Substitutions in a nanobody designed against a bacterial HscB domain protein

A phenylalanine, set among mostly polar and charged residues on a helical surface, marked the binding site. The target was a bacterial co-chaperone HscB C-terminal oligomerisation domain-containing protein, and the binder was a 123-residue nanobody. All structures and changes in binding were computed, not measured in the lab.

Target sequence: MLVEISPGEMIDKITILSIKSDMISDEDKLKNINYEHSILLKTRDKFLPQSPELEKLSFNLREINEKLWKIEDEIRDCENRKDFSKTFIDLARAVYITNDERSNIKREINLLLGSKLIEEKSYQSYQ

Starting nanobody: EVQLVESGGGLVKPGGSLRLSCAASGFTLSRYNMAWFRQAPGKEREFVSAIDRDGGTKYADSVKGRFTISRDNAKNSLYLQMNSLRAEDTAVYYCARPSRGSSPTKYNKLDYWGQGTLVTVSS

The predicted pose of the binder on its target:
Amino acid sequence: MLVEISPGEMIDKITILSIKSDMISDEDKLKNINYEHSILLKTRDKFLPQSPELEKLSFNLREINEKLWKIEDEIRDCENRKDFSKTFIDLARAVYITNDERSNIKREINLLLGSKLIEEKSYQSYQ
Amino acid sequence: EVQLVESGGGLVKPGGSLRLSCAASGFTLSRYNMAWFRQAPGKEREFVSAIDRDGGTKYADSVKGRFTISRDNAKNSLYLQMNSLRAEDTAVYYCARPSRGSSPTKYNKLDYWGQGTLVTVSS
Repeated sequence: MLVEISPGEMIDKITILSIKSDMISDEDKLKNINYEHSILLKTRDKFLPQSPELEKLSFNLREINEKLWKIEDEIRDCENRKDFSKTFIDLARAVYITNDERSNIKREINLLLGSKLIEEKSYQSYQ
Repeated sequence: EVQLVESGGGLVKPGGSLRLSCAASGFTLSRYNMAWFRQAPGKEREFVSAIDRDGGTKYADSVKGRFTISRDNAKNSLYLQMNSLRAEDTAVYYCARPSRGSSPTKYNKLDYWGQGTLVTVSS
């Protein structure tokens, strides 16, 4: 079954799988993670135009997803200690703020690649 | 044993170009985020550029548009193409690898460093 996803969703999933591959130790889960990651990388390389702008946005999206991973770990530690002080509140707010940033980067990727496809079509028309 | 060996440094005039190389051994370079840092005399090491395992890149503001990071996974090597060099680019340049899963832009998160290669930009 094939599922259509936007370029921003694809890059987001690639960065998440990369982070999971670094952090998760369960070998069965790692096999599945690495397989899906490799498939998405091949799809990206085949269908998405490469550019310095996309490289920058991809890096930034990975940084945001790494930040979310760390925030989730810290929140779980607070829950385990039943520590609901200012630190917990700051972390909970950080989840929402960081997810907004993640959504913005995904939108920027979608806009970039829409604009890139239009430009490439124009060049092909003149040739 | 993990090793990073930089090469390609030297003396160059302002406006010139150099290409730095970093040969990695003891690990598969494509599985790690990688970075270039530099240290000018009397200053702290500063971030120059990074490439993550998926090909995302980041540059310090001072080098954007002039420097390009790349890698060749078949040769297990990292590169830094430096164009339009300025006197302020004079420094020892280091190739570095973070802990797995760590950001390559943070000095204190880097497990391994090369020996460095000197770049001197002078008339």

Residues were numbered sequentially along each chain, not by an antibody scheme. In the starting model, that phenylalanine, target Phe59, lay against binder Ala50, Asp52 and Lys58 in the CDR2 loop and Pro104 and Thr105 in CDR3. Binder Asp54 reached target Ile14, Ser18, His37 and Arg44, and binder Thr57 hydrogen-bonded to target Glu55. Binder Arg53 and Lys58 formed salt bridges with target Asp22 and Glu63, respectively. Binder Arg100 also rested on Asp22, while framework Lys64 sat near the like charge of target Lys56. Each mutant was made from, and compared with, the best design so far, called the incumbent.

The first mutant, D54L with T57P, was predicted to bind far less tightly than the starting design. It could not be placed reliably on the target, so any explanation rested on the old contacts. Leucine lacks the carboxylate with which binder Asp54 hydrogen-bonded to target Ser18 and His37, and proline may have disrupted the backbone pairing between binder Thr57 and target Glu55. Either substitution could have been responsible.

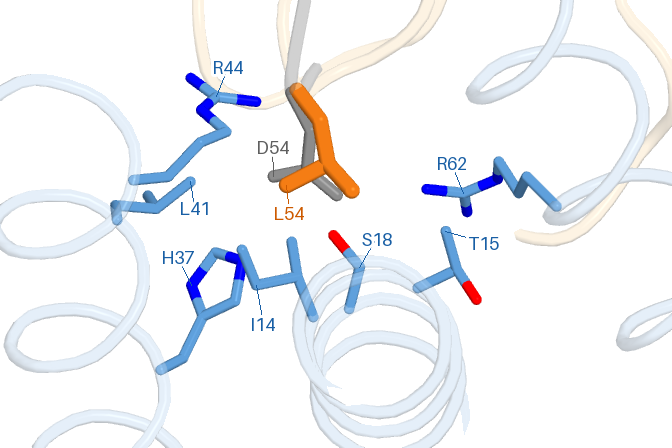
D54L overlaid on the incumbent's pose near target Ser18, His37 and Arg44, with the old side chain gray, the new one orange and target residues blue. Only one of the repeated predictions is pictured each time, with dashes for its possible hydrogen bonds; the discussion ignores those that don't recur across predictions.

The G55N and R100Y mutant was expected to show much weaker binding than the incumbent. No dependable complex emerged. Binder Gly55 in CDR2 had only grazed target Glu55, whereas binder Arg100 had held a positive charge against target Asp22. Losing either the glycine's flexibility or that charge was a plausible cause.

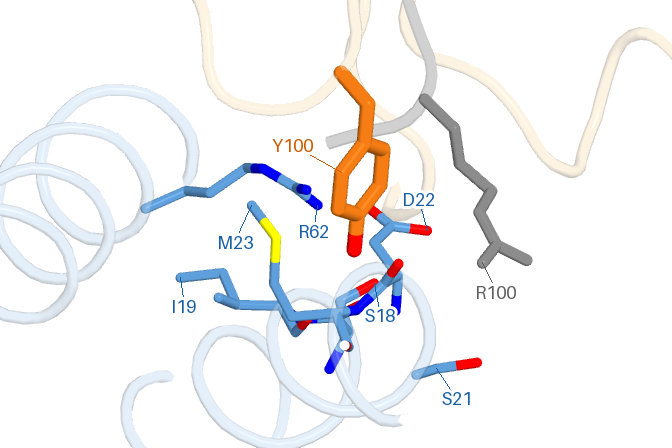
R100Y overlaid on the incumbent's pose, with target Ser21, Asp22 and Met23.

The binder bearing T57V and K109E engaged the target more tightly than the incumbent in the prediction, and both substitutions were carried forward. Valine, branched like threonine but without its hydroxyl, gave up one hydrogen bond to target Glu55 while keeping the backbone pairing and the packing. The hydroxyl therefore appeared dispensable. Binder position 109 in CDR3 made no steady contact before or after, so the contacts did not explain the gain.

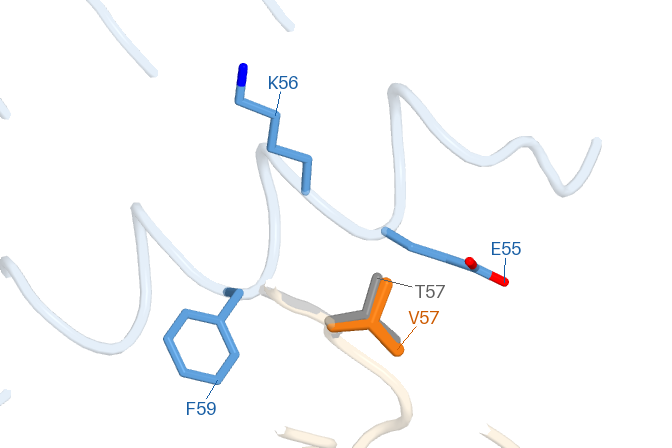
T57V beside target Glu55, Lys56 and Phe59.

G56A was a large computed regression from the incumbent. Binder Gly56 in CDR2 had lightly brushed target Glu55, Ser58 and Phe59, and the mutant had no trustworthy binding geometry. Such a cost for one methyl group suggested that the loop relied on a backbone shape or close approach that glycine allows most easily.

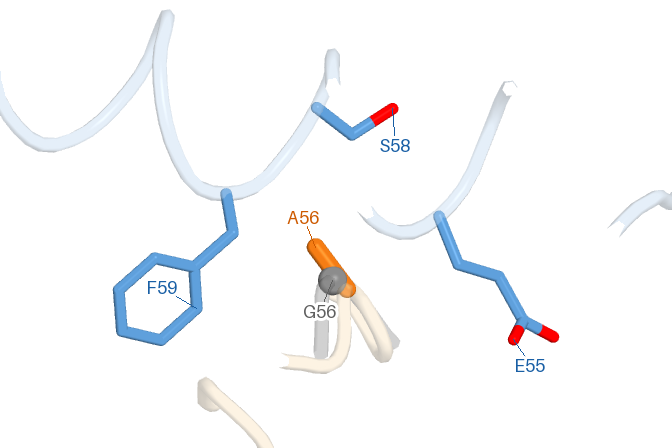
G56A overlaid on the incumbent's pose, with target Glu55, Ser58 and Phe59.

The D52W mutant was predicted to bind far less tightly than the incumbent. Binder Asp52 had fitted against target Phe59 and Arg62, and with tryptophan the placement became uncertain. Although an aromatic ring can pair well with either neighbour, the indole was probably too large here, and it removed a negative charge beside the arginine.

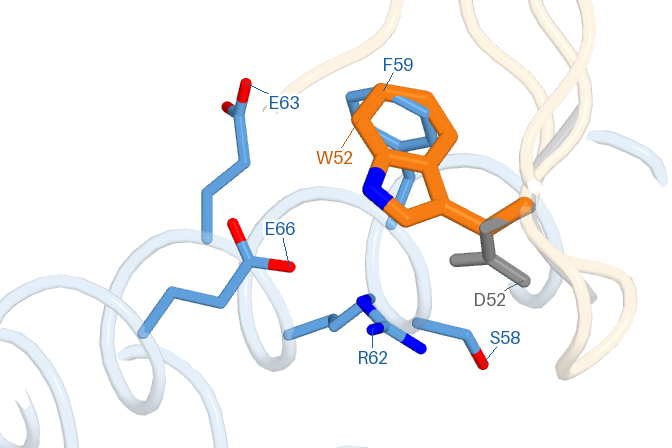
D52W overlaid on the incumbent's pose, with target Phe59, Arg62 and Glu63.

D52W combined with G55N was expected to give much weaker binding than the incumbent. Again the complex could not be modelled with confidence. The tryptophan had been enough for a large loss alone, so this mutant showed only that asparagine at binder position 55 did not rescue it.

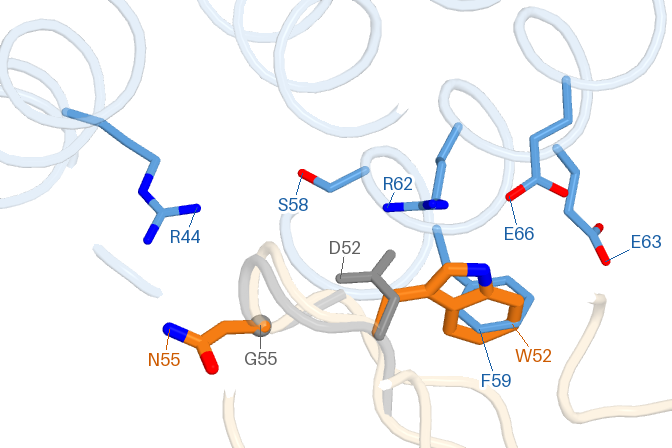
D52W and G55N overlaid on the incumbent's pose, with target Arg44, Phe59 and Arg62.

The binder bearing G56Y was modelled as engaging the target less tightly than the incumbent. Where glycine had made only glancing contact, tyrosine hydrogen-bonded to target Arg44 and lay against Arg44, Glu55, Ser58 and Phe59. New hydrogen bonds also joined binder Asn33, Arg53 and Ser103 to target Glu66, the Ser18 backbone and Glu63, respectively. However, the backbone bond between binder Val57 and target Glu55 was lost. Since tyrosine cost less than alanine, size alone was no explanation; its added contacts may have partly offset a disturbed loop.

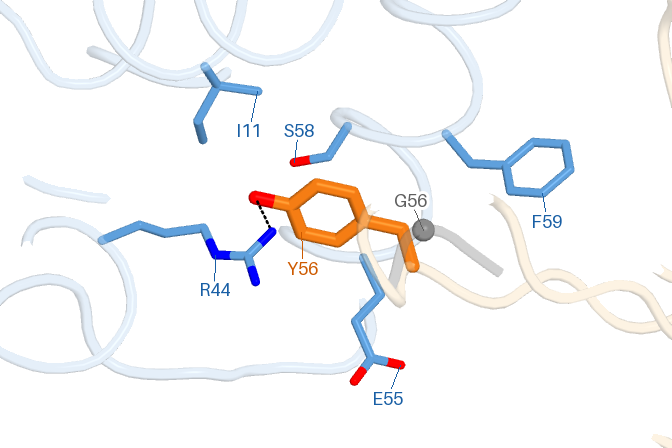
G56Y among target Arg44, Glu55, Ser58 and Phe59.

G55Y with D111E was a predicted improvement, and this mutant became the incumbent. Binder Tyr55 only skimmed target Arg44 and Glu55, little more than glycine had done, and binder position 111 in CDR3 had no steady contact with either side chain. Position 55 evidently had room for a ring, but the contacts neither explained the gain nor assigned it to one substitution.

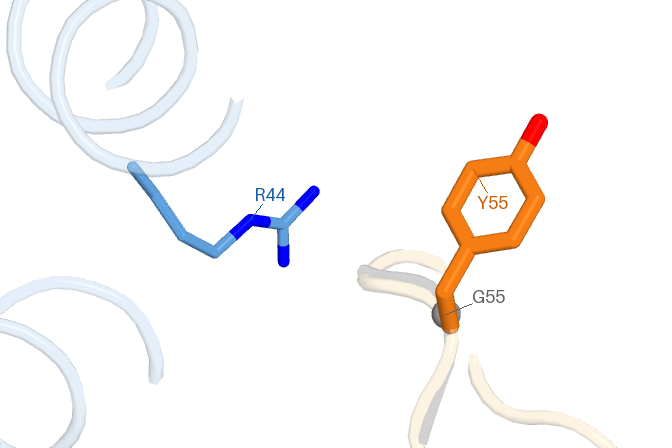
G55Y beside target Arg44.

The K58A mutant was predicted to bind more tightly than the incumbent and replaced it. The starting salt bridge from binder Lys58 to target Glu63 was already absent by this stage, leaving only contact with target Phe59, which alanine preserved. A methyl group may have supplied that contact without the cost of confining a long, charged side chain.

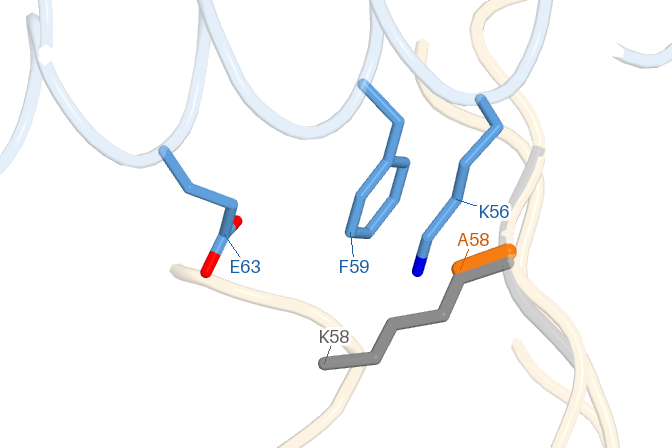
K58A beside target Lys56, Phe59 and Glu63.

The D54K mutant was expected to show far weaker binding than the incumbent. It found no reliable position on the target. Binder Asp54 had nestled against target Ile14, with hydrogen bonds to Ser18 and His37 and a backbone hydrogen bond to Arg44. Lysine is longer and oppositely charged, and its side chain cannot accept hydrogen bonds, so it probably could not sustain that network.

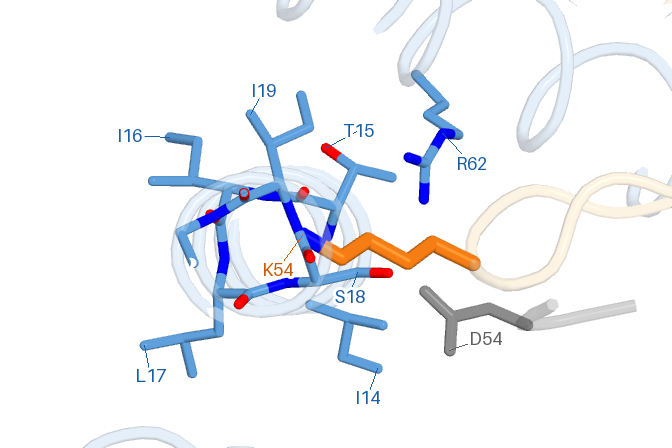
D54K overlaid on the incumbent's pose, with target Ile14, Ser18 and Arg62.

The binder bearing A50R and S102G engaged the target far less tightly than the incumbent in the prediction. Its own contacts were uncertain. Binder Ala50 had sat against target Phe59, while binder Ser102 in CDR3 had scarcely reached target Glu66. Crowding of the phenylalanine by arginine seemed likely, although glycine could also have loosened CDR3.

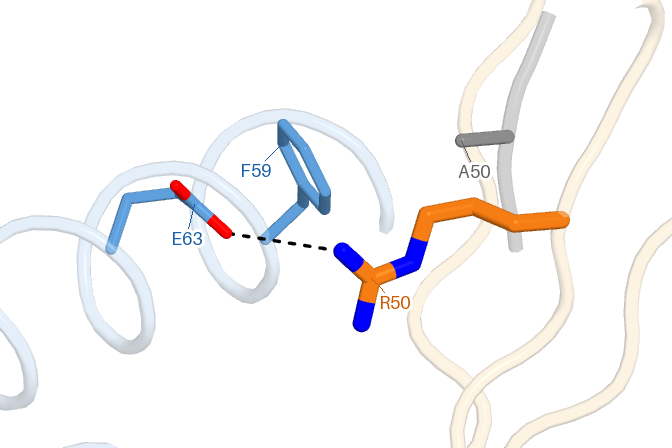
A50R beside target Phe59 and Glu63.

R100Y with G101K was a computed regression from the incumbent. Binder Tyr100 stayed against target Asp22 but lost the salt bridge that Arg100 had by then formed. Next to it in CDR3, Lys101 replaced glycine's faint contacts with packing against target Met23 and a backbone hydrogen bond to target Lys70. Binder Asp52 gained a salt bridge to target Arg62, and binder Arg53 shifted its hydrogen bond from target Ser18 to Ser21. The additions apparently did not repay the loss of the arginine, the glycine or both.

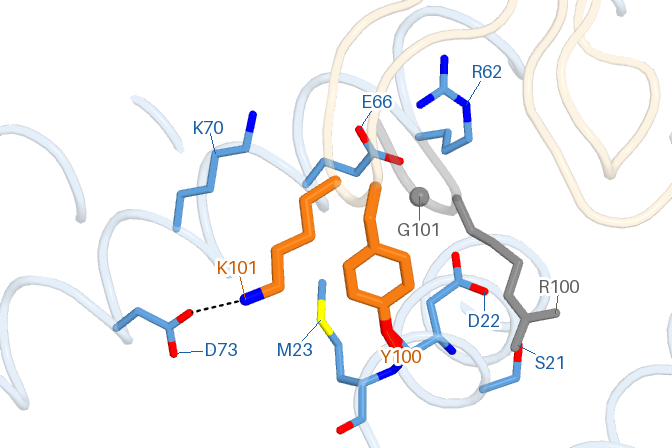
R100Y and G101K with target Asp22, Met23 and Lys70.

The R100N mutant was predicted to bind less tightly than the incumbent. Asparagine still touched target Asp22 and hydrogen-bonded to its backbone, but the salt bridge was gone. This single substitution suggested that charge pairing at binder position 100 was worth more than a neutral hydrogen bond.

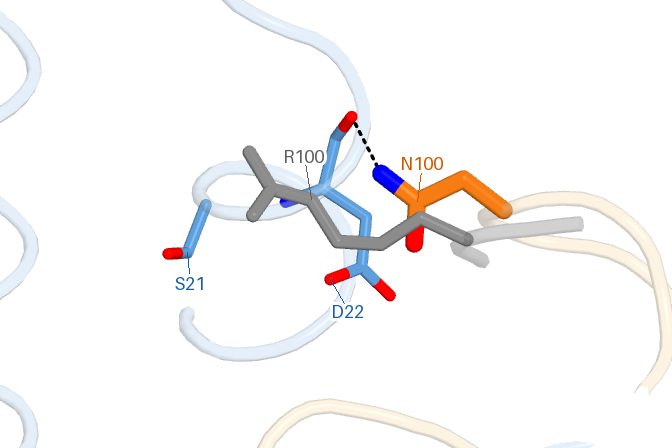
R100N beside target Ser21 and Asp22.

The G101W mutant was expected to show much weaker binding than the incumbent. Binder Gly101 had only grazed target Asp22, Met23, Arg62 and Glu66. Tryptophan pressed against target Ile19, Met23 and Glu66 and made a backbone hydrogen bond to Lys70, while binder Asp54 gained a salt bridge to target Arg62. These richer contacts did not explain the loss; strain in CDR3 or burial of charged target groups may have contributed.

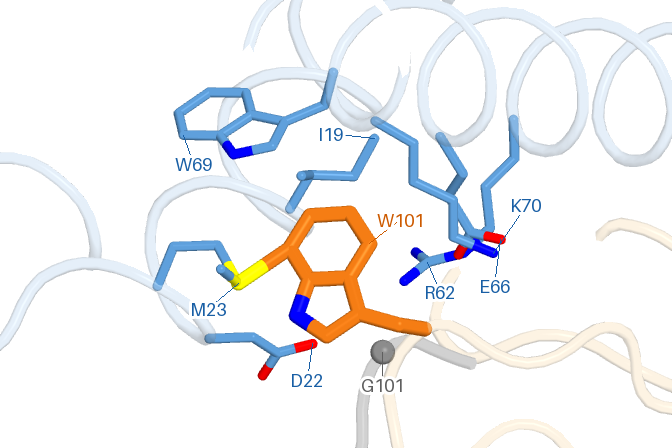
G101W among target Ile19, Met23, Glu66 and Lys70.

The binder bearing R53H and G101H was modelled as engaging the target far less tightly than the incumbent. No convincing arrangement of the complex resulted. Binder Arg53 had provided a salt bridge to target Asp22 and a hydrogen bond to target Ser18, which a shorter, mostly neutral histidine was unlikely to reproduce. A ring in place of binder Gly101 could also have been costly, as tryptophan had been.

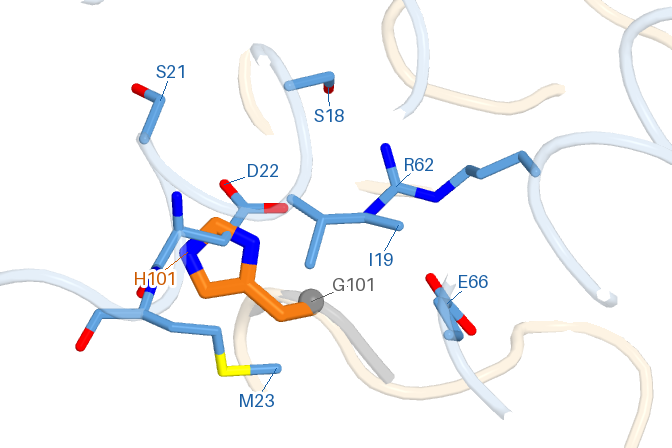
G101H overlaid on the incumbent's pose, with target Asp22, Met23, Arg62 and Glu66.

Y55H was a predicted improvement on the incumbent and was carried forward. Like tyrosine, binder His55 made only marginal contact with target Arg44 and Glu55. The smaller polar ring may have suited this charged edge of the site, but the contacts showed no difference that accounted for the gain.

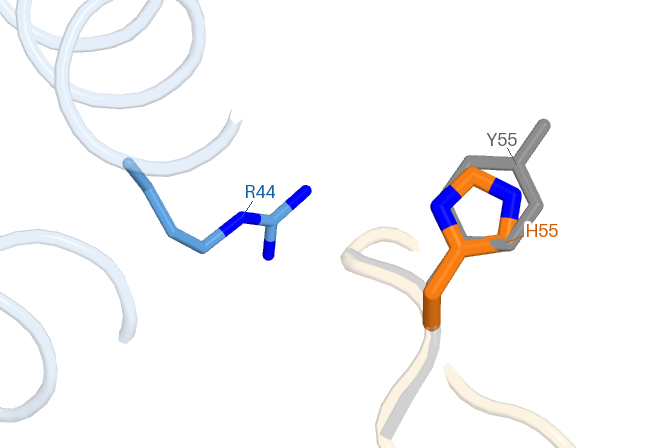
Y55H beside target Arg44.

The D52M and D54H mutant was predicted to bind far less tightly than the incumbent. It could not be positioned with confidence. The substitutions removed two binder carboxylates, one beside target Phe59 and Arg62 and the other bonded to target Ser18 and His37. Their effects were not separable, but the result agreed with the earlier losses at each position.

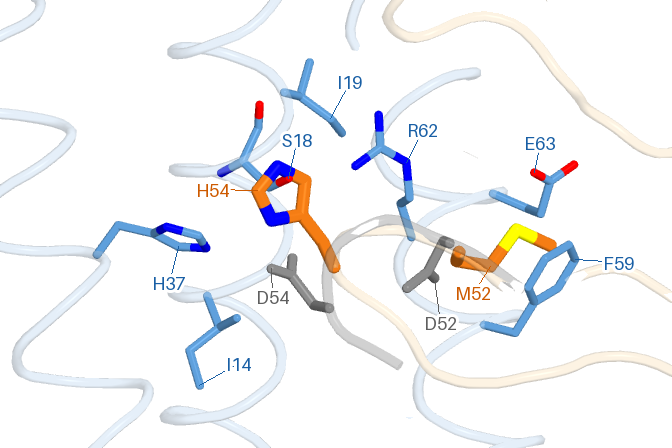
D52M and D54H overlaid on the incumbent's pose, with target Ser18, His37, Phe59 and Arg62.

The G56A and G101D mutant was expected to show much weaker binding than the incumbent. Its binding geometry was unresolved. G56A alone had caused a large loss in an earlier incumbent, so the aspartate's share was unknown, although it could have been repelled by target Asp22 and Glu66.

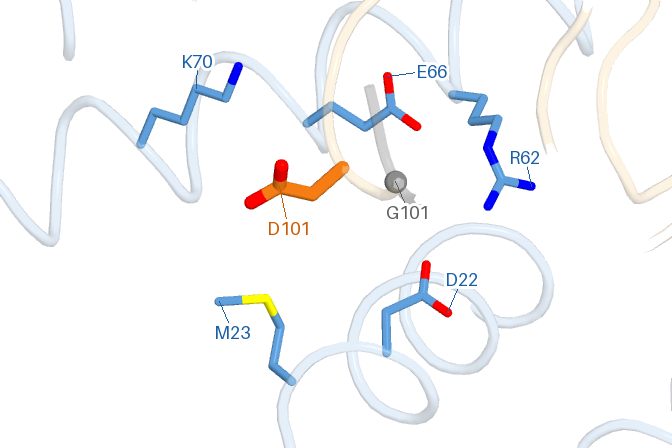
G101D overlaid with the original glycine, near target Asp22, Arg62, Glu66 and Lys70.

The best design overall was the Y55H mutant, which differed from the start by G55H, T57V, K58A, K109E and D111E. It was predicted to bind far better than the starting nanobody, and its interface was modelled with confidence. It retained most of the original contacts and also showed a hydrogen bond from binder Ser103 to target Glu63 and a salt bridge from binder Glu109 to target Lys70. That bridge had not been evident when K109E was introduced.

Final nanobody: EVQLVESGGGLVKPGGSLRLSCAASGFTLSRYNMAWFRQAPGKEREFVSAIDRDHGVAYADSVKGRFTISRDNAKNSLYLQMNSLRAEDTAVYYCARPSRGSSPTKYNELEYWGQGTLVTVSS

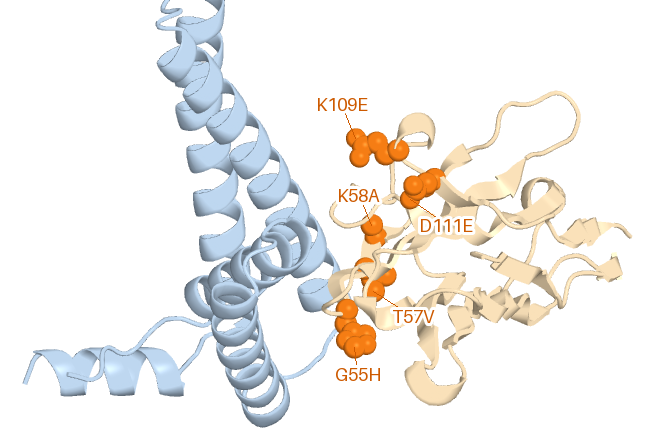
The final complex, with the target pale blue, the binder pale orange and side chains that differ from the start shown as orange spheres.

Overall, the predictions favored a binder that surrounded target Phe59 with compact side chains: Ala50, Asp52, Ala58, Pro104 and Thr105. They favored aspartate at binder position 52, beside target Arg62, and at position 54, where it hydrogen-bonded to target Ser18 and His37. Target Asp22 was best met by binder arginines at 53 and 100, although only the latter was tested alone. Valine served at binder position 57, with its backbone paired to target Glu55. At the periphery, histidine was preferred at binder position 55, and glutamates at 109 and 111 were compatible with better predicted binding, though neither was isolated. The substitutions to avoid were those that replaced binder Asp52 or Asp54, removed positive charge near target Asp22, put bulk against target Phe59, or gave binder Gly56 or Gly101 a side chain, even one that made new contacts.